Designing a minibinder against a Psychrobacter phosphohydrolase

The binder covers a largely helical surface on a metal-dependent HD superfamily phosphohydrolase from Psychrobacter. A helix near the start of the target chain presents a mixture of polar and nonpolar side chains, and neighboring helices and loops complete the site. The starting design is a 63-residue minibinder that meets this surface mainly through its second and third helices.

Target sequence: MNEFSPIDAELGNRFTLHLLAINTDVTSAQAKTLWLDIAARYNEIQRDYHTLRHIQQLFAQFDKINHKLSKPHIIALALYYHDVIYDPARSDNELKSAAYAVKTLTRYLTDNQCQYIYALIIMTATHQLDELADHQKRSDAAYLLDMDLSILGVPWPDYERYAQAIRQEYVHVPIMDYRIGRITVLERLLVHPQLYLTEYYHERLEMQARENIAREIRFLRASE

Starting binder sequence: SPEMARVAAVYRRAMANPEDVPLLFRAGNEALNYLDRTSDPDERRQLDRIIHALARELPKQLS

Backbone model:
Amino acid sequence: MNEFSPIDAELGNRFTLHLLAINTDVTSAQAKTLWLDIAARYNEIQRDYHTLRHIQQLFAQFDKINHKLSKPHIIALALYYHDVIYDPARSDNELKSAAYAVKTLTRYLTDNQCQYIYALIIMTATHQLDELADHQKRSDAAYLLDMDLSILGVPWPDYERYAQAIRQEYVHVPIMDYRIGRITVLERLLVHPQLYLTEYYHERLEMQARENIAREIRFLRASE
Amino acid sequence: SPEMARVAAVYRRAMANPEDVPLLFRAGNEALNYLDRTSDPDERRQLDRIIHALARELPKQLS
Repeated sequence: MNEFSPIDAELGNRFTLHLLAINTDVTSAQAKTLWLDIAARYNEIQRDYHTLRHIQQLFAQFDKINHKLSKPHIIALALYYHDVIYDPARSDNELKSAAYAVKTLTRYLTDNQCQYIYALIIMTATHQLDELADHQKRSDAAYLLDMDLSILGVPWPDYERYAQAIRQEYVHVPIMDYRIGRITVLERLLVHPQLYLTEYYHERLEMQARENIAREIRFLRASE
Repeated sequence: SPEMARVAAVYRRAMANPEDVPLLFRAGNEALNYLDRTSDPDERRQLDRIIHALARELPKQLS
């Protein structure tokens, strides 16, 4: 994605406003420096799904539910950083992204805020809630995890584009190995009685997401 | 400048309707975009004040 696009500028301006809302001593120039590094990461050539388009889609969801969040600006920062490190050949992308977020944000945020962002990003690896004692933090984390999975519950034509983008990120994997691995991941999602943790996303997306996943599994098996 | 007047107008609408969170973000976006284009020191100071006022308002509306 070209860093000069109107979408890139809007995402960067949104990042600046969220960071300033947390710490008004941050300058717009400091926020822009952080943004340019984020944008460079999401513009890496090997990314097809995990791009600034993914981030834009997450903020479309955020705008629908931000009034339900206790710490919306912290959640927004976690969204920006959650896939900032991404290599499909690695199994520790979320750990690397969480560490990167803390290293970058520690100058501007408190230790408590950084630790919370770290935990939020780690949870995106499994989409399972940590045992957080704070009910408000658990509720916010559930919304973050559901926003990250909201792509599963979109109309089928959009789901199909998402599935193709994932295939492209795994283009080095032989197609039969990809199909086996993809089916395994999708079946693991279906084992859970609920895909979505919040009432808001469960009511709106659960049925469509299960239909989409089942449809992709049938397609992948028929192609065997 | 006419661009500063447009930014100021969007800002005034946003602060008059602060519960309209999308309008707050729109006002911020327009102010930050113009900050990147102007070298007028008076405009840059006014934009900085606008941006920080919007940033202080967001937590009130979202928390």

However plausible they seem, the structures and binding effects described here are computed, not measured. Each variant carries mutations in the binder and is compared with the template, the best design up to that point.

With alanine in place of Pro22 and histidine in place of Asn29, the modelled interaction gets stronger. Both positions lie in the second helix, but position 22 has no lasting contact with the target in either form. His29 keeps the hydrogen bonding to target Asn13 and the contact with Glu10, and its ring reaches target Ala9, although binder Leu32 slips off target Leu17. A broader side chain that still forms hydrogen bonds may suit this polar patch, and removing proline may also help the helix. Both mutations enter the template.

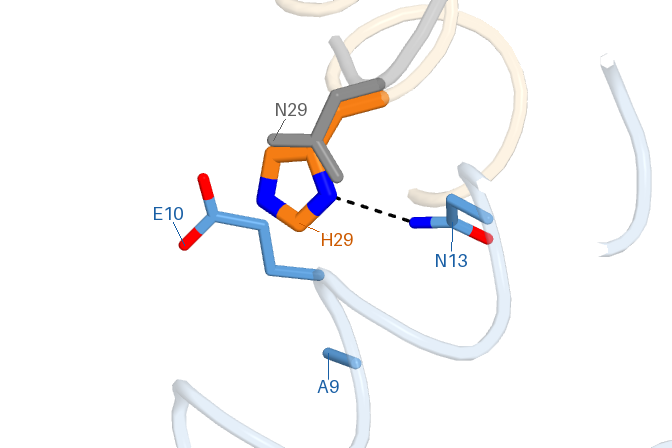
Histidine in place of Asn29 near target Ala9, Glu10 and Asn13, with the old side chain gray, the new one orange and target residues blue. The close-ups each come from a single predicted structure, whose polar contacts are dashed; a bond that most other predictions lack is treated as absent in the text.

Leucine in place of Met4, together with arginine in place of Pro59, strengthens the modelled interaction. Position 4, in the first helix, stays clear of the target. In the third helix, Pro59 rests against target Ala21 and His73, whereas arginine keeps only Ala21. The gains appear elsewhere: binder Leu32 recovers target Leu17, and binder His52 settles on target Leu20 and hydrogen-bonds to the backbone of Val26. Proline lacks the amide hydrogen that a regular helix needs, so replacing it may let this helix seat better. Both mutations are carried forward.

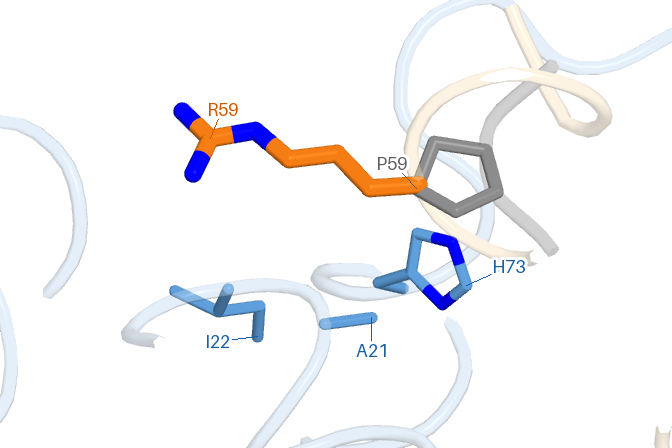
Arginine in place of Pro59, with target Ala21, Ile22 and His73.

Methionine in place of both Leu4 and Ile50 leaves the modelled interaction about the same. Neither position steadily touches the target before or after, though binder Leu32 loses target Leu17. The apparent tolerance for restoring Met4 suggests that the preceding gain owes more to position 59. The template is unchanged.

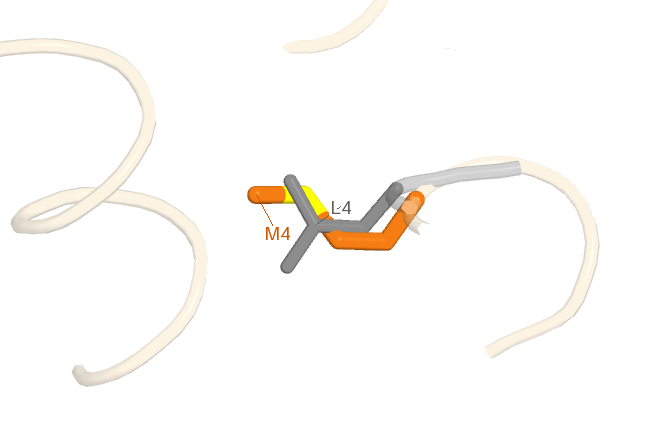
Methionine in place of Leu4, with no target residue near enough to be drawn.

A variant with glutamine in place of Val21 and tryptophan in place of Arg59 has a much weaker modelled interaction. Val21, in the second helix, only grazes target Asn66, while glutamine forms a hydrogen bond to it. Tryptophan lies against target Ala21, as arginine does. These contacts do not explain the loss, and neither mutation is kept.

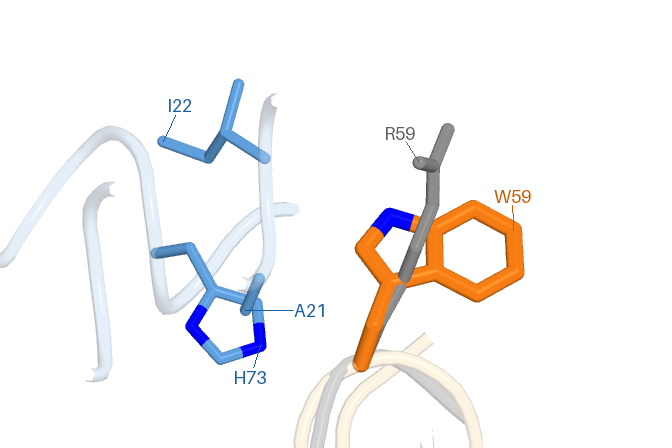
Tryptophan in place of Arg59, beside target Ala21, Ile22 and His73.

The modelled interaction becomes far weaker with leucine in place of Val21 and methionine in place of Gly28. In the template, these second-helix positions just brush target Asn66 and Leu17, respectively. The variant cannot be placed reliably on the target, so its contacts are unknown. Glycine may leave room for a close approach that methionine obstructs, but the template stays without that question being settled.

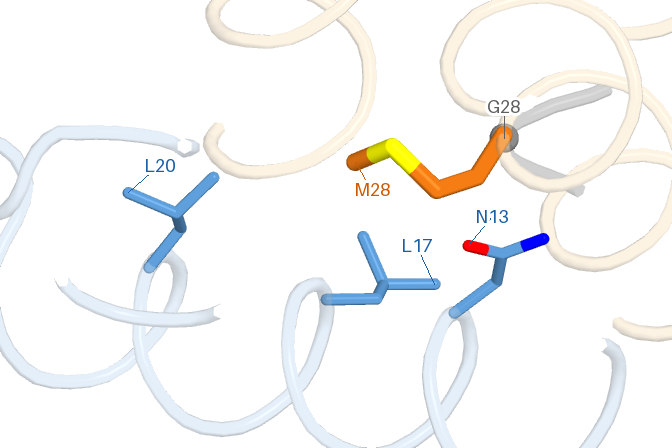
Methionine in place of Gly28, with target Asn13, Leu17 and Leu20.

Putting aspartate in place of Asn33 and proline in place of Arg59 weakens the modelled interaction. In the second helix, the hydrogen bond from position 33 to target Asn13 fades to a marginal contact. Proline touches target His73 as well as Ala21, but binder His52 loses its hydrogen bond to target Val26. Binder Leu58 shifts from target Leu17 onto His73, losing its backbone hydrogen bond to that histidine. This fits the idea that proline unsettles the third helix, and the template is retained.

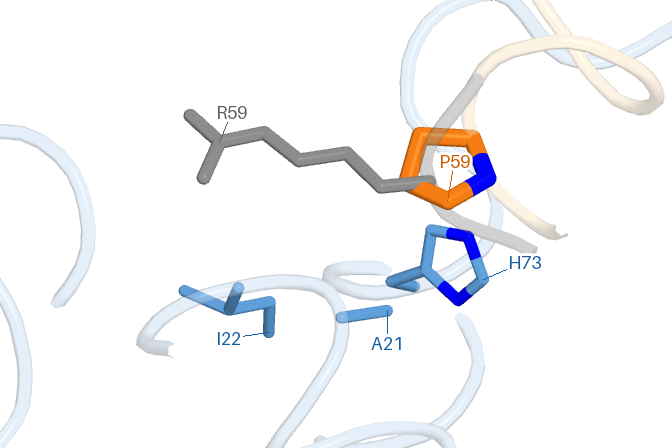
Proline in place of Arg59, near target Ala21, Ile22 and His73.

Tyrosine in place of Val21 and glutamine in place of Leu58 make the modelled interaction much weaker. Where valine skims target Asn66, tyrosine hydrogen-bonds to target His18, and binder Phe25 trades that histidine for target Glu10. Gln58 scarcely reaches target Leu17 or His73, giving up leucine's packing and backbone hydrogen bond. A polar amide is probably a poor partner for target Leu17, though the rearrangement around binder Phe25 could also be costly. The variant is set aside.

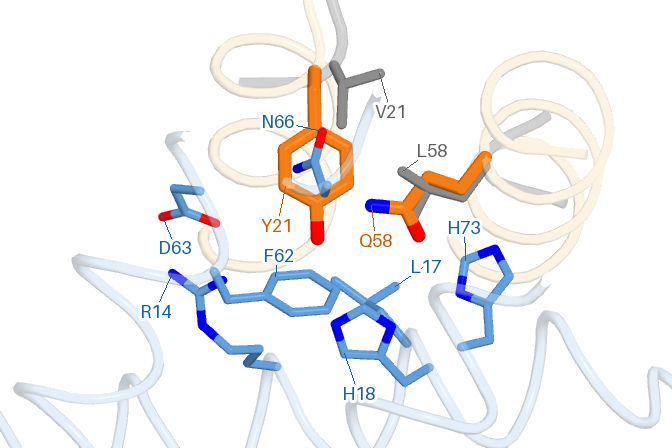
Glutamine in place of Leu58 and tyrosine in place of Val21, with target Arg14, Leu17, His18, Asn66 and His73.

With phenylalanine in place of both Leu32 and Asp48, the modelled interaction weakens sharply. Phe32 meets the same target residues as leucine, namely Asn13, Thr16 and Leu17, and position 48 in the third helix remains at the fringe of target Ser28. However, the salt bridge between binder Asp36 and target Lys32 disappears, and binder His52 leaves target Leu20 and Val26. The added bulk may wedge the surfaces apart. The template stands.

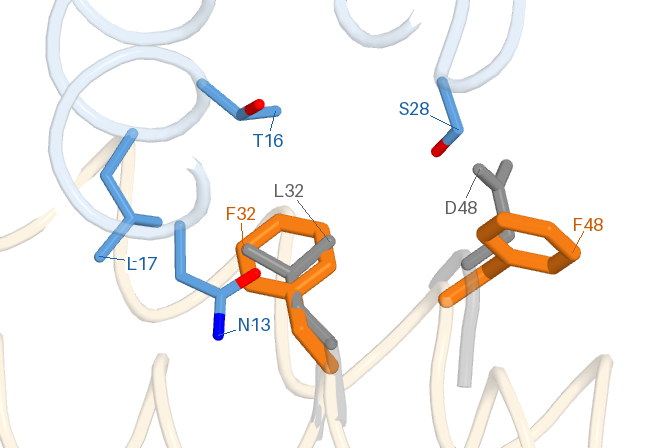
Phenylalanine in place of Leu32 and Asp48, with target Asn13, Thr16, Leu17 and Ser28.

Isoleucine in place of Phe25, paired with arginine in place of Leu35, gives a far weaker modelled interaction. From the second helix, Phe25 spreads across target Arg14, Leu17 and His18, whereas isoleucine hardly reaches the first two. Arg35 turns a glancing contact with target Ser28 into a hydrogen bond, while binder Leu58 exchanges its hydrogen bond to target His73 for packing. The new polar contact seems unable to make up for a broad aromatic face, and both mutations are dropped.

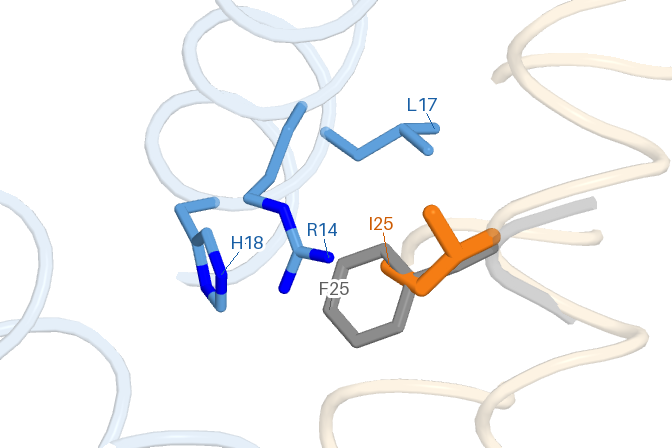
Isoleucine in place of Phe25, beside target Arg14, Leu17 and His18.

When leucine stands in place of His29 and histidine in place of Leu32, the modelled interaction gets weaker. Leu29 retains target Ala9 and Asn13 but loses Glu10, and it can hydrogen-bond only through its backbone. His32 keeps target Asn13 while losing Thr16 and Leu17. Other contacts shift too: binder Asp48 gains a hydrogen bond to target Ser28, while binder Asn33 and Leu58 lose theirs. The template, polar at 29 and nonpolar at 32, appears to match the surface better and is kept.

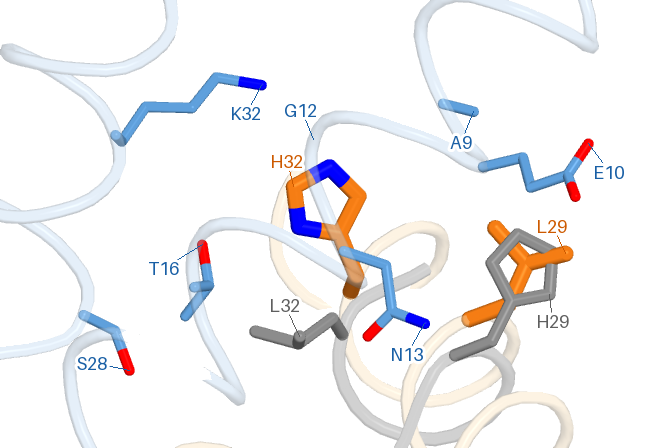
Leucine in place of His29 and histidine in place of Leu32, with target Ala9, Glu10, Asn13 and Thr16.

The modelled interaction is essentially unchanged by aspartate in place of Asn33 and lysine in place of His52. Asp33 loses the hydrogen bond to target Asn13. Lysine gives up histidine's contacts with target Leu20 and Val26 and merely brushes Thr24. These contacts may therefore be dispensable, which points toward proline as the cause of the earlier loss with Asp33 and Pro59. The template remains as it is.

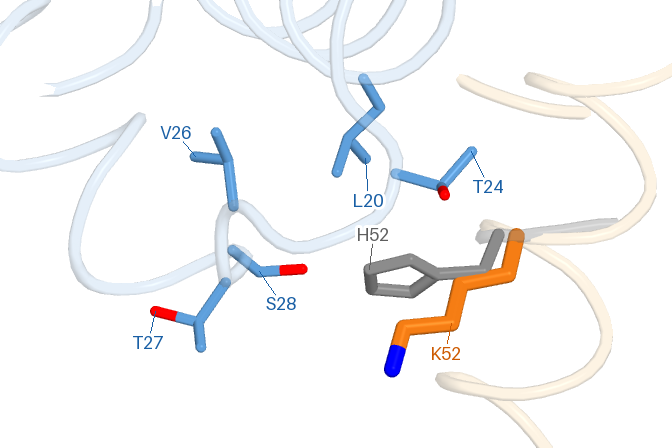
Lysine in place of His52, near target Leu20, Thr24, Val26, Thr27 and Ser28.

Asparagine in place of Asp20 and valine in place of Leu32 yield a weaker modelled interaction. Loop position 20 has no persistent target contact with either residue. Valine still touches target Asn13 but falls short of Thr16 and Leu17, and binder Leu58 packs against target His73 instead of hydrogen-bonding to it. Valine's shorter reach and lower helix propensity are likely explanations. Neither mutation is adopted.

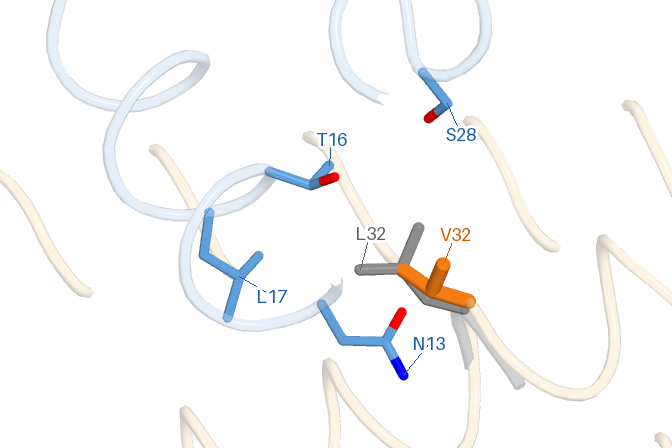
Valine in place of Leu32, with target Asn13, Thr16, Leu17 and Ser28.

Introducing phenylalanine in place of Leu58 and tryptophan in place of Leu62 weakens the modelled interaction. Phe58 lies against target Leu17 and His73 but lacks leucine's backbone hydrogen bond. In the binder's terminal loop, Trp62 keeps target Pro72 and His73 and adds His18, Phe62 and Asn66. Wider contact need not mean a better fit, perhaps because large rings are hard to accommodate here. The template keeps both leucines.

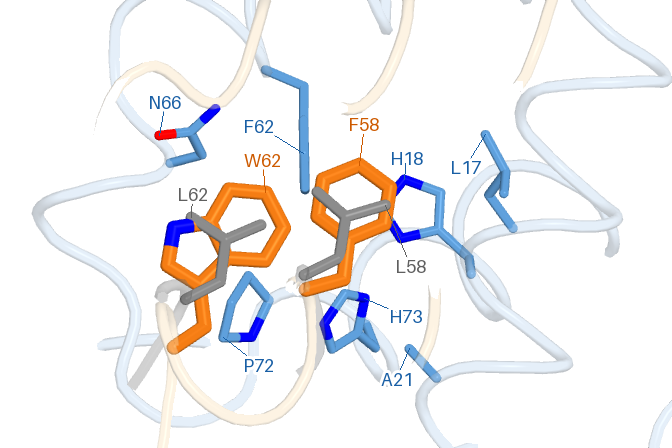
Tryptophan in place of Leu62 and phenylalanine in place of Leu58, with target Leu17, His18, Phe62, Asn66, Pro72 and His73.

For leucine in place of Phe25 with tryptophan in place of Arg59, the modelled interaction is much weaker. Leu25 holds target Arg14 but loses Leu17 and His18, while Trp59 adds target His73 to Ala21. Binder Leu32 also loses target Leu17, and binder His52 and Leu58 lose their hydrogen bonds. Uncovering the target's nonpolar Leu17 is a plausible cost, although either mutation could be responsible. The variant is discarded.

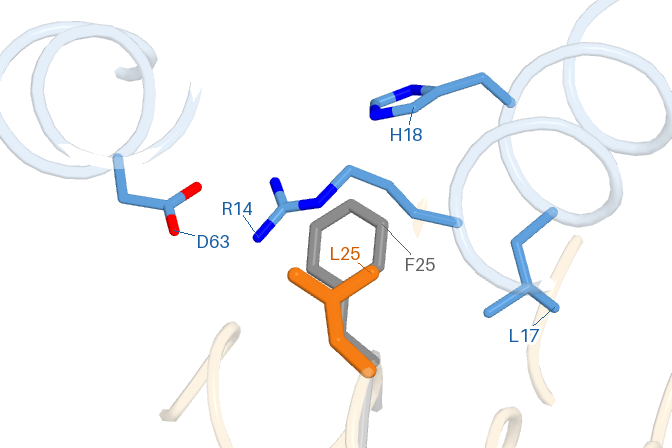
Leucine in place of Phe25, near target Arg14, Leu17, His18 and Asp63.

Methionine in place of Ala55 and serine in place of Arg59 greatly weaken the modelled interaction. In the template, these third-helix residues sit against target Leu20 and Ala21, respectively. The variant has no dependable bound arrangement from which to read contacts. Methionine may overfill a space suited to alanine, and serine supports a helix less well than arginine. The template does not change.

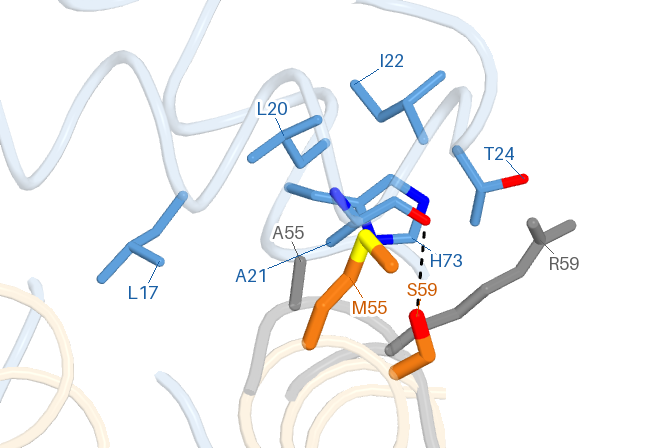
Methionine in place of Ala55 and serine in place of Arg59, with target Leu17, Leu20, Ala21 and His73.

With tyrosine in place of Asn33 and phenylalanine in place of Ile51, the modelled interaction gets far weaker. Tyrosine forfeits the hydrogen bond to target Asn13. Ile51, in the third helix, lightly touches target Leu17 and Leu20, whereas phenylalanine presses on Leu20 and Ser28, and binder His52 loses target Leu20 and Val26. Since similar losses are tolerated in the Asp33 and Lys52 variant, crowding by the new rings is a likelier cause. Neither is carried forward.

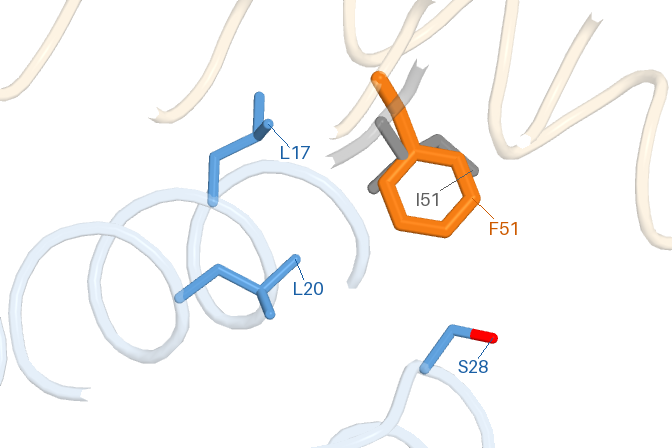
Phenylalanine in place of Ile51, beside target Leu17, Leu20 and Ser28.

Methionine in place of both Arg59 and Ser63 leaves the modelled interaction much weaker. Position 59 still rests on target Ala21, and terminal position 63 still only grazes target Ser70. Binder His52 loses its hydrogen bond to the backbone of target Val26, which hardly explains so large an effect. Arginine's charge may matter in a way these contacts do not reveal. The template is kept.

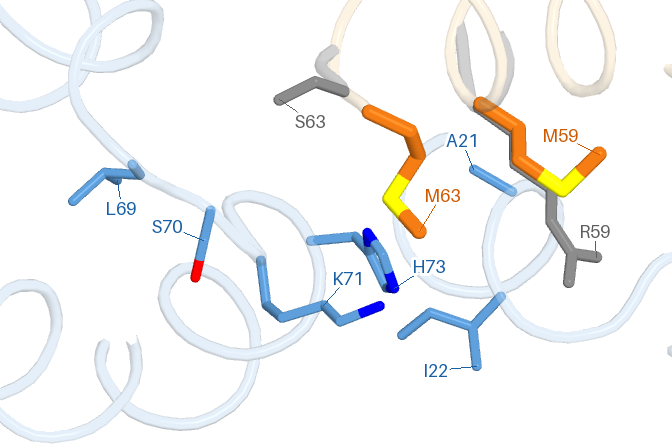
Methionine in place of Arg59 and Ser63, with target Ala21, Ile22, Ser70 and His73.

The best design overall is the template carrying Leu4, Ala22, His29 and Arg59, and its modelled interaction is far stronger than that of the starting binder.

Final binder sequence: SPELARVAAVYRRAMANPEDVALLFRAGHEALNYLDRTSDPDERRQLDRIIHALARELRKQLS

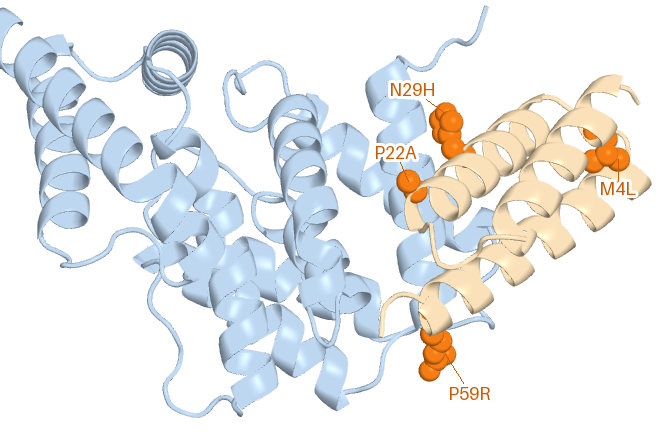
The whole final complex, with the target pale blue, the binder pale orange and the side chains that differ from the start as orange spheres.

Because the mutations come in pairs, the preferences of single positions remain inferences. The predictions favor a binder that surrounds target Leu17 with an aromatic ring at position 25 and leucines at 32 and 58. Beside these, they favor a hydrogen-bonding histidine at 29 for target Asn13, and the best design retains Asp36 opposite target Lys32. Along the rest of the site, they favor a small residue at 55 against target Leu20, arginine at 59 over target Ala21, and leucine at 62 against target Pro72 and His73. Binder positions 33 and 52 appear to accept some other polar side chains.

The changes to avoid, on these predictions, are trading the ring at binder position 25 for an aliphatic side chain, making 32 shorter, making 32 or 58 polar or aromatic, and putting proline, tryptophan, serine or methionine at 59. Enlarging binder Val21, Gly28, Ile51, Ala55 or Leu62 also accompanies weaker predicted binding, even where the larger residue makes new contacts.